Interviewer: The target is a Roadblock/LAMTOR2 domain-containing protein, possibly just one domain of it: MAQIDELIKEFSEQVEQILVTSIINLEDGTPMAGFTSDEDLDINIPVAYFSEVARRTLSALEASEMGEFQDMVMSTDQYYVLMRVIPGGSYVHFLAITTKGNWGIAKILMKKYAEKFAEALP

The starting design is a 68-residue minibinder: DDSSSSSRRIYYFLLERLIRLLRTRARLKAELKNSDSSGSDFIRRRLKSVDGSIASHKRLIRAIIARQ

Structure prediction before any mutation:
């Protein structure tokens, strides 16, 4: 098991109410690693859509001169969707948890793991 | 209608992404032929990810077409 696969598994075990998490390669919108609690969920699908959200967020921040993309939290009636730019800027850590979970704690955990992910990625 | 318009937007999104993924796969295969052993491990991992994404995009596109 590659280092990045071990890290994403370790991260997933600490997150309450997890649906899916992945390290997204922003160059091509594909998952470098991932985990889902739903055996019927194809991780490639949310990654395809949310990689475009991340890329559009980067463009918007650059165009509006609002600073560097660090992280974001999106709330729906079913999920909290979180994204965090991995140090280096080429990857984004993506996470969805149910609304029964604590997005504040999840955000802290994603920040805690960011450097570890950066060291495991090219 | 909204359902047909939504399906059309998703179809073109997936198709555009599929085209980009196919180009990326071709480039990575070429890079793999010219890489040493250390560089090739990363390229192979990217190829695996890209191939998985291509398969997923094709499956969704087929599903949309089947509903038309």
């Amino acid at each position: 098991m590659a280092q990045i696969d071990e890290l994403i598994k370790e991260f997933s075990e600490q997150v309450e109410q997890i649906l899916v998490t992945s390290i997204i390669n922003l160059e091509d919108g594909t998952p470098m690693a991932g985990f889902t609690s739903d055996e019927d969920l194809d991780i490639n699908i949310p990654v395809a859509y949310f990689s475009e959200v991340a890329r559009r967020t980067l463009s918007a921040l650059e165009a509006s001169e609002m600073g560097e993309f660090q992280d974001m939290v999106m709330s729906t009636d079913q999920y909290y969707v979180l994204m965090r730019v991995i140090p280096g800027g080429s990857y984004v850590h993506f996470l969805a948890i149910t609304t029964k979970g604590n997005w504040g704690i999840a955000k802290i955990l994603m920040k805690k793991y960011a450097e570890k992910f950066a060291e495991a990625l090219p | 209608d909204d359902s047909s318009s939504s399906s059309r937007r998703i179809y073109y999104f997936l198709l555009e992404r599929l085209i980009r993924l196919l180009r990326t796969r071709a480039r990575l295969k070429a890079e793999l032929k010219n890489s040493d052993s250390s560089g090739s491990d990363f390229i192979r991992r990217r190829l695996k990810s890209v191939d998985g994404s291509i398969a997923s995009h094709k499956r969704l596109i087929r599903a949309i077409i089947a509903r038309q």

Where do they meet?

Designer: Two binder helices lie across the target. Helix 1 faces target A48, Y49 and E52 and reaches E27. Helix 2 runs from target M32 past the acidic E27–D28 loop to D42, N44 and I45. All structures and effects here come from prediction, and real binding may differ.

Interviewer: Take F13K+R20H. In helix 1, F13 rests against target Y49 and E52, and R20 forms a salt bridge with E52. Is the predicted effect on affinity positive, negative or null?

Designer: Negative, and the binder has no reliable placement. Lysine lacks the flat ring and histidine is mostly uncharged, so lost packing, lost charge pairing or both could be responsible.

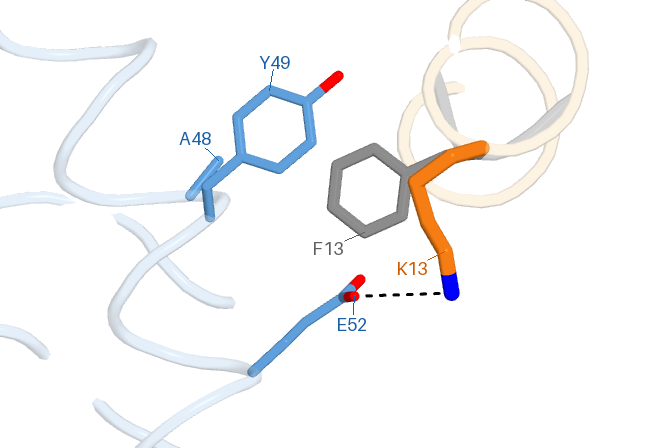
F13K beside target A48, Y49 and E52, with the old side chain gray, the new one orange and target residues blue. In every panel, a dashed line is a polar contact in that particular model; the text goes by what most predictions agree on, which may be fewer bonds.

Interviewer: Again from the start, I10G+F13R alters that ring and I10, which grazes target Y49. Is it harmful or helpful to the modelled complex?

Designer: Harmful, with no dependable binding position. Arginine could in principle pair with target E52, but it may be a poor substitute for the ring against Y49. Glycine could also loosen the helix.

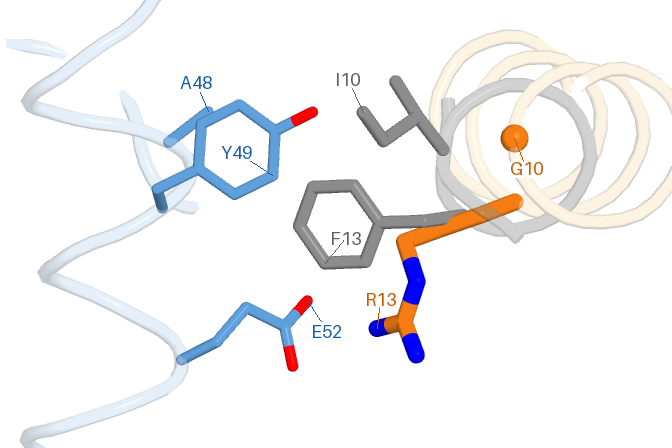
F13R and I10G near target A48, Y49 and E52.

Interviewer: In helix 2, R45 pairs with target D5, lies against M32 and hydrogen-bonds to its backbone, while H57 just brushes target A48. Does R45H+H57Y compromise predicted recognition?

Designer: No, it improves greatly, making this the best design so far. H45 gives up the salt bridge but keeps both M32 contacts, and Y57 packs against target I45 and A48. Binder L21 gains contact with target T30, while R17 loses a hydrogen bond to the backbone of target G29. Better coverage of nonpolar surface may explain the gain, though neither change is tested alone.

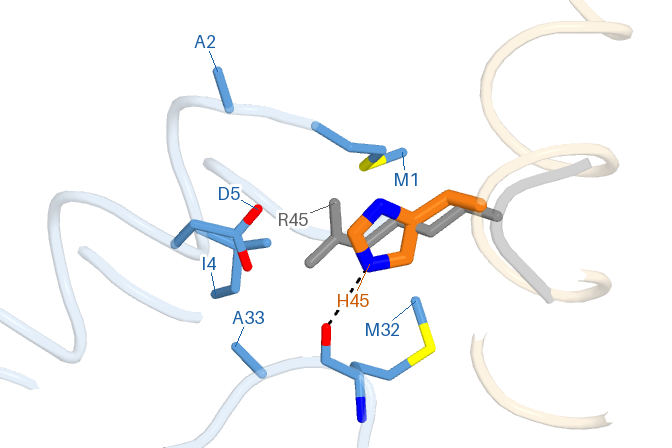
R45H among target A2, I4, D5 and M32.

Interviewer: On that design, L14 grazes target I45, S53 hydrogen-bonds to target N44, and R17 touches target A48, bonds to S51 and pairs with E52. With L14K+R17S+S53L, is the hold predicted to differ?

Designer: Yes, it is far weaker, and no convincing complex forms. Serine probably cannot reach E52, leucine cannot hydrogen-bond through its side chain, and lysine brings charge to a nonpolar spot. Any of these could matter.

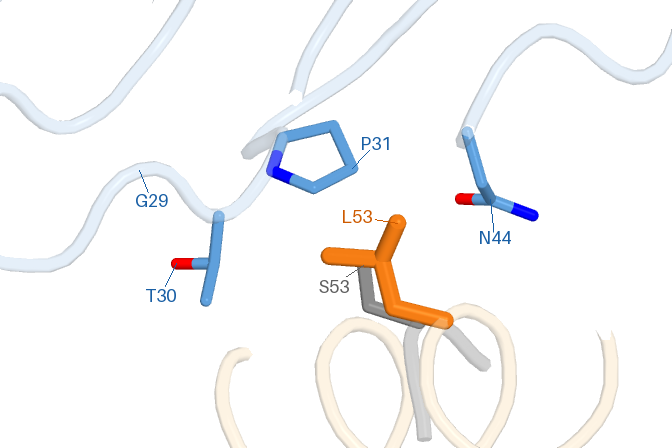
S53L near target T30, P31 and N44.

Interviewer: R27K+S53Y changes that same serine and R27, which forms a salt bridge with target E27. Which way does expected affinity move?

Designer: Sharply down, leaving the placement uncertain. Lysine keeps the charge but has less reach. Tyrosine, like leucine, may be too bulky beside target N44, although position 53 never changes alone.

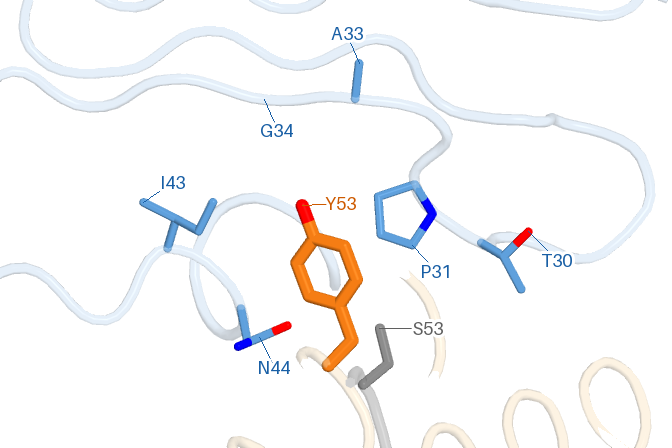
S53Y near target P31, I43 and N44.

Interviewer: I10V+R17Q shortens the residue grazing target Y49 and replaces an arginine paired with target E52. Does that help or harm the predicted complex?

Designer: It does substantial harm. V10 still brushes Y49, but Q17 offers just a hydrogen bond to E52, without the salt bridge or the A48 and S51 contacts. That suggests a neutral polar group is not enough at 17.

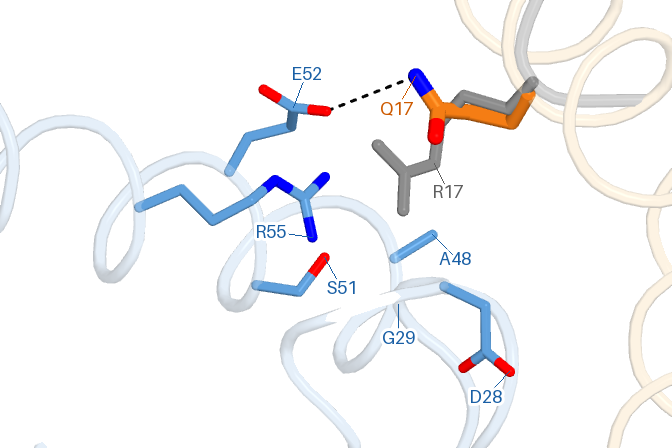
R17Q near target A48, S51 and E52.

Interviewer: L14 lightly touches target I45. R46 forms salt bridges with target E27 and D28 and lies against M32. Does modelled recognition suffer with L14I+R46H?

Designer: No, it improves, and both changes enter the best design so far. H46 hydrogen-bonds to target N25 and D28 and retains M32, while I14 grazes target I45 and Y49. Binder F42, H45 and S49 gain packing against target L121, I4 and M32, respectively. The compact histidine may let helix 2 settle more snugly.

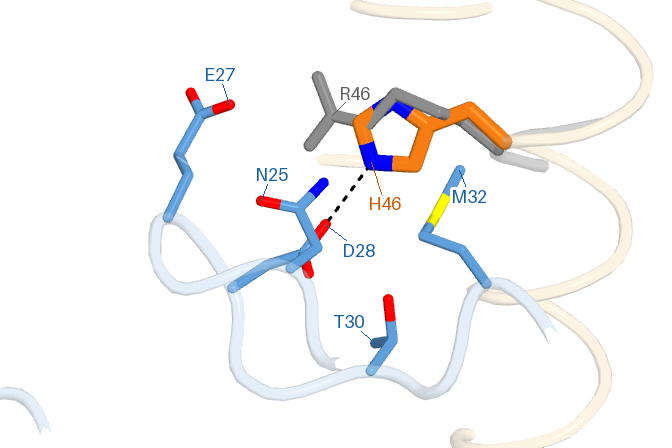
R46H beside target N25, E27, D28 and M32.

Interviewer: From there, R17M+R59Y replaces the salt-bridge partners of target E52 and D42. Is the binder expected to hold on any differently?

Designer: Yes, it loses much of its hold and has no clear position. Methionine is long but uncharged, and tyrosine cannot replace an ion pair either. Losing an electrostatic anchor on each helix is the likely cost.

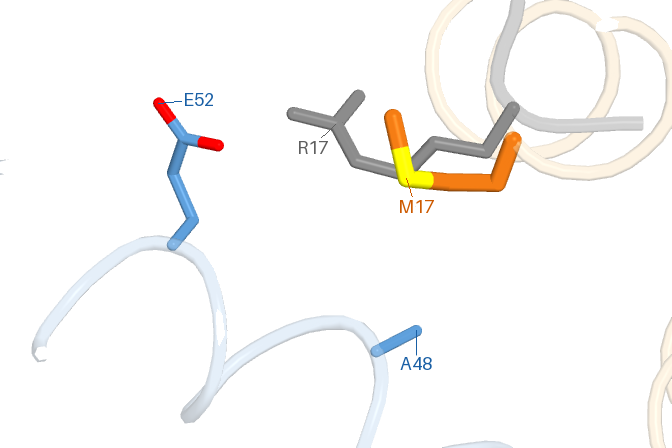
R17M laid onto the earlier design's pose, beside target A48 and E52.

Interviewer: I14 skims target I45 and Y49, and S56 hydrogen-bonds to target D42 and sits against N44. What is the predicted effect of I14L+S56K on affinity?

Designer: Strongly negative, with no trustworthy arrangement. Earlier designs accommodate leucine at 14, so suspicion falls on the lysine. Its charge suits D42, but it may be too long for this close approach.

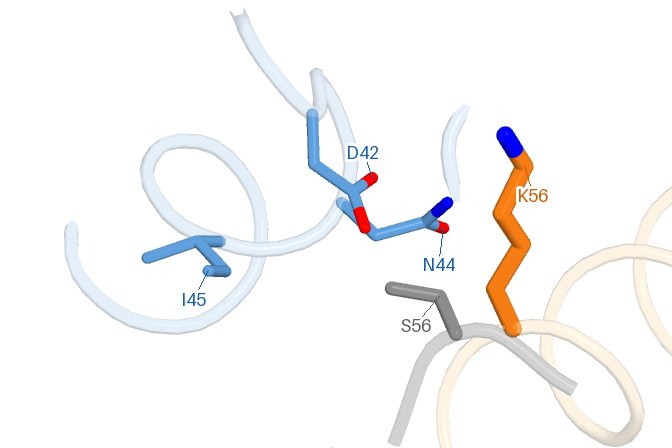
S56K beside target D42, N44 and I45.

Interviewer: R27 pairs with target E27, and H46 bonds to target N25 and D28 while touching M32. Is R27Q+H46F helpful or harmful in the prediction?

Designer: Very harmful, and the docking becomes uncertain. Phenylalanine keeps a ring but lacks histidine's hydrogen-bonding nitrogens, and glutamine has no charge. Both plausibly leave the acidic loop short of partners.

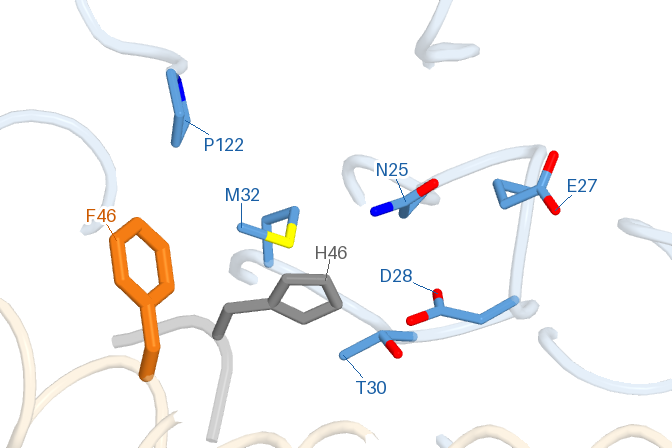
H46F near target N25, D28 and M32.

Interviewer: In helix 2, V50 makes slight contact with target D28 and T30, as G52 does with target N44. Does V50H+G52Y compromise computed recognition?

Designer: Yes, severely, with no settled binding mode. The new rings may crowd the space between helix and target, but such faint original contacts do not establish a cause.

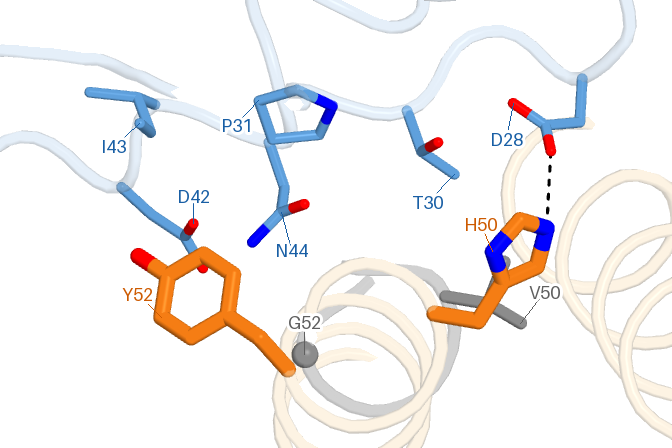
V50H and G52Y near target D28, T30 and N44.

Interviewer: S56 meets target D42 and N44, and Y57 covers target I45 and A48. Does swapping in S56R+Y57K alter the predicted hold?

Designer: Yes, it weakens greatly, and the binder cannot be placed with confidence. Arginine may crowd position 56 as lysine might, while K57 trades a ring for a charge over nonpolar surface.

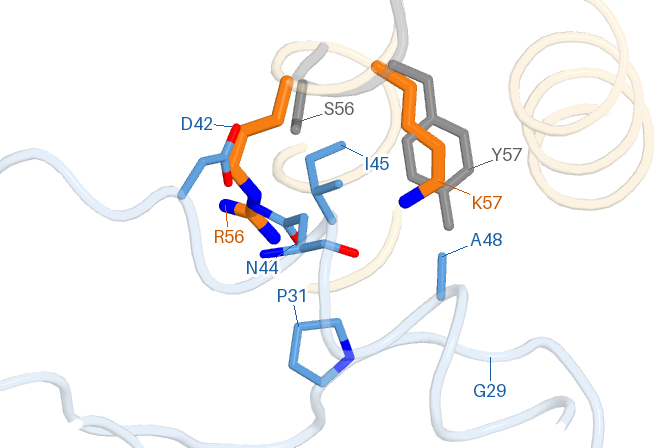
S56R and Y57K laid onto the earlier design's pose, near target D42, N44, I45 and A48.

Interviewer: L21 lies against target D28 and T30, T24 grazes D28, and S49 touches target M32 and bonds to the backbone of P31. Is the expected effect of L21S+T24S+S49M positive, negative or null?

Designer: Positive, so all three join the best design so far. M49 trades the hydrogen bond for packing against P31 and M32. S21 only brushes D28, but S24 hydrogen-bonds to it. Binder R20, H45 and V50 gain contact with target D28, A2 and T30, respectively. Serines probably suit the acidic loop and methionine the nonpolar patch, though their shares are unknown.

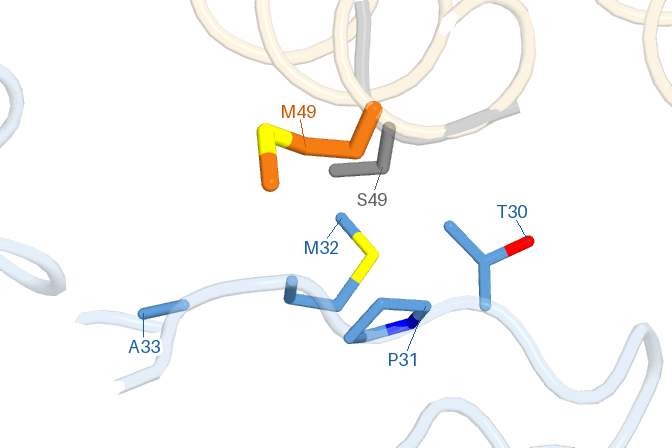
S49M beside target T30, P31 and M32.

Interviewer: In that design, F13 packs against target A48, Y49 and E52, and I14 grazes Y49. Does F13Y+I14E harm or help the modelled complex?

Designer: It harms it badly, leaving no credible placement. Tyrosine keeps the ring but adds a hydroxyl that may not fit. Glutamate puts a negative charge near nonpolar surface on an already acidic target.

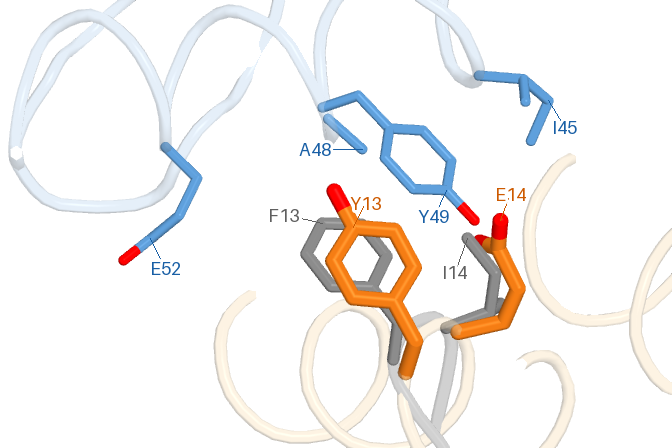
F13Y and I14E laid onto the earlier design's pose, near target I45, A48, Y49 and E52.

Interviewer: F42 contacts target M32, L121 and P122. H45 contacts target A2 and I4 and bonds to the M32 backbone. Is predicted recognition compromised by F42I+H45S?

Designer: Yes, it declines. I42 retains only P122, S45 makes no lasting contact, and binder M49 loses target P31. The smaller side chains seem unable to fill the space around M32.

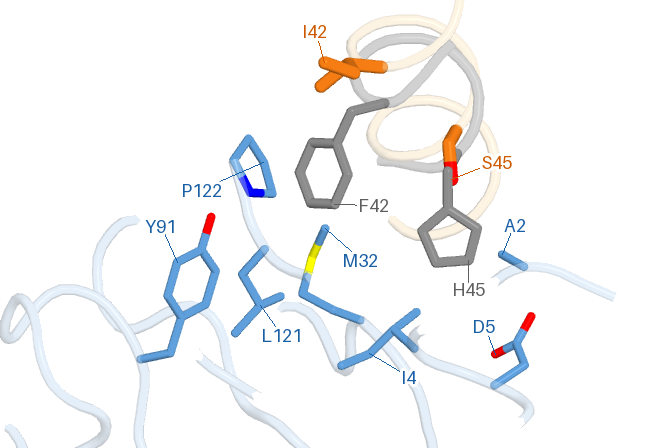
F42I and H45S among target A2, I4, M32, L121 and P122.

Interviewer: M49 covers target P31 and M32, and S56 hydrogen-bonds to target D42 and N44. With M49S+S56T, does the computed hold change?

Designer: Yes, it weakens. S49 only skims target T30, P31 and M32, and binder Y57 loses target I45. T56 keeps both hydrogen bonds, which points toward the lost methionine packing, although threonine's extra methyl could also shift the helix.

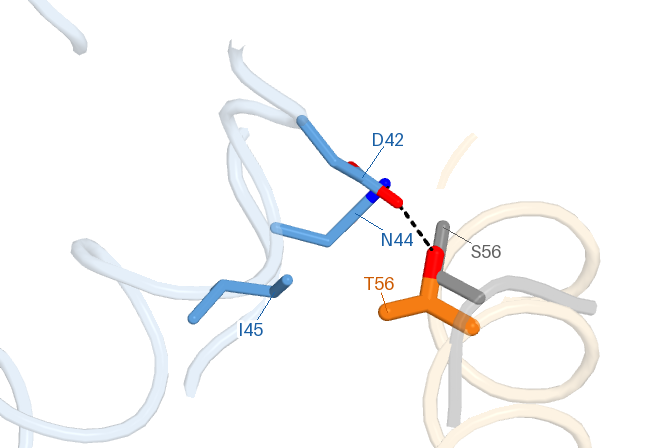
S56T beside target D42, N44 and I45.

Interviewer: R27E+R59M replaces the arginines paired with target E27 and D42. What does that do to predicted affinity?

Designer: It falls steeply, with no well-defined complex. The binder's new glutamate would likely repel target E27, and methionine offers D42 no countercharge.

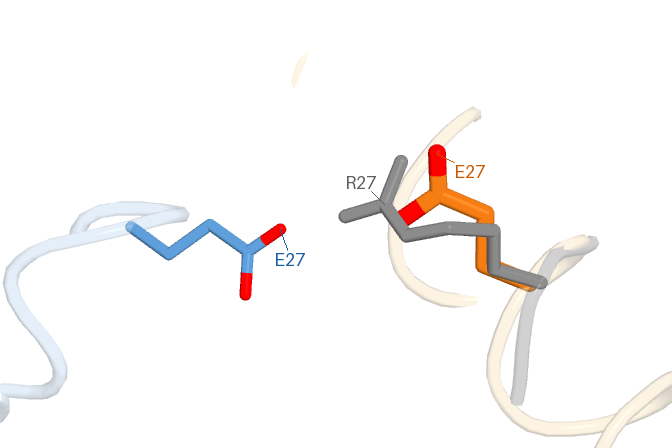
R27E laid onto the earlier design's pose, facing target E27.

Interviewer: Which design comes out best overall?

Designer: The one carrying L14I+L21S+T24S+R45H+R46H+S49M+H57Y. It is predicted to bind far better than the start, with a confidently modelled interface: DDSSSSSRRIYYFILERLIRSLRSRARLKAELKNSDSSGSDFIRHHLKMVDGSIASYKRLIRAIIARQ

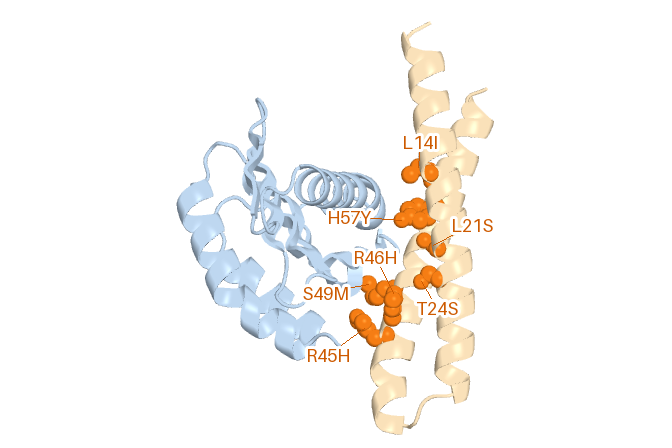
The whole final complex, with the target pale blue, the binder pale orange and side chains that differ from the start as orange spheres.

Interviewer: What does this target want from a binder?

Designer: The predictions favor nonpolar packing flanked by well-placed polar contacts, although changes come in groups, so individual preferences remain inferences. Binder F13 and Y57 supply rings for the target surface around I45, A48 and Y49, with L60 also against I45. Binder F42, H45, H46 and M49 surround target M32.

For the acidic residues, they favor arginines at binder 17 and 20 for target E52, at 27 for E27 and at 59 for D42. More charge is not always better: the best design has histidines at 45 and 46, hydrogen-bonding at close range. Small hydroxyl-bearing side chains suit binder 24, beside target D28, and 53 and 56, beside N44.

They disfavor removing those arginines, putting charge at binder 13, 14 or 57, shrinking 42, 45 or 49, and adding bulk at 50, 52, 53 or 56.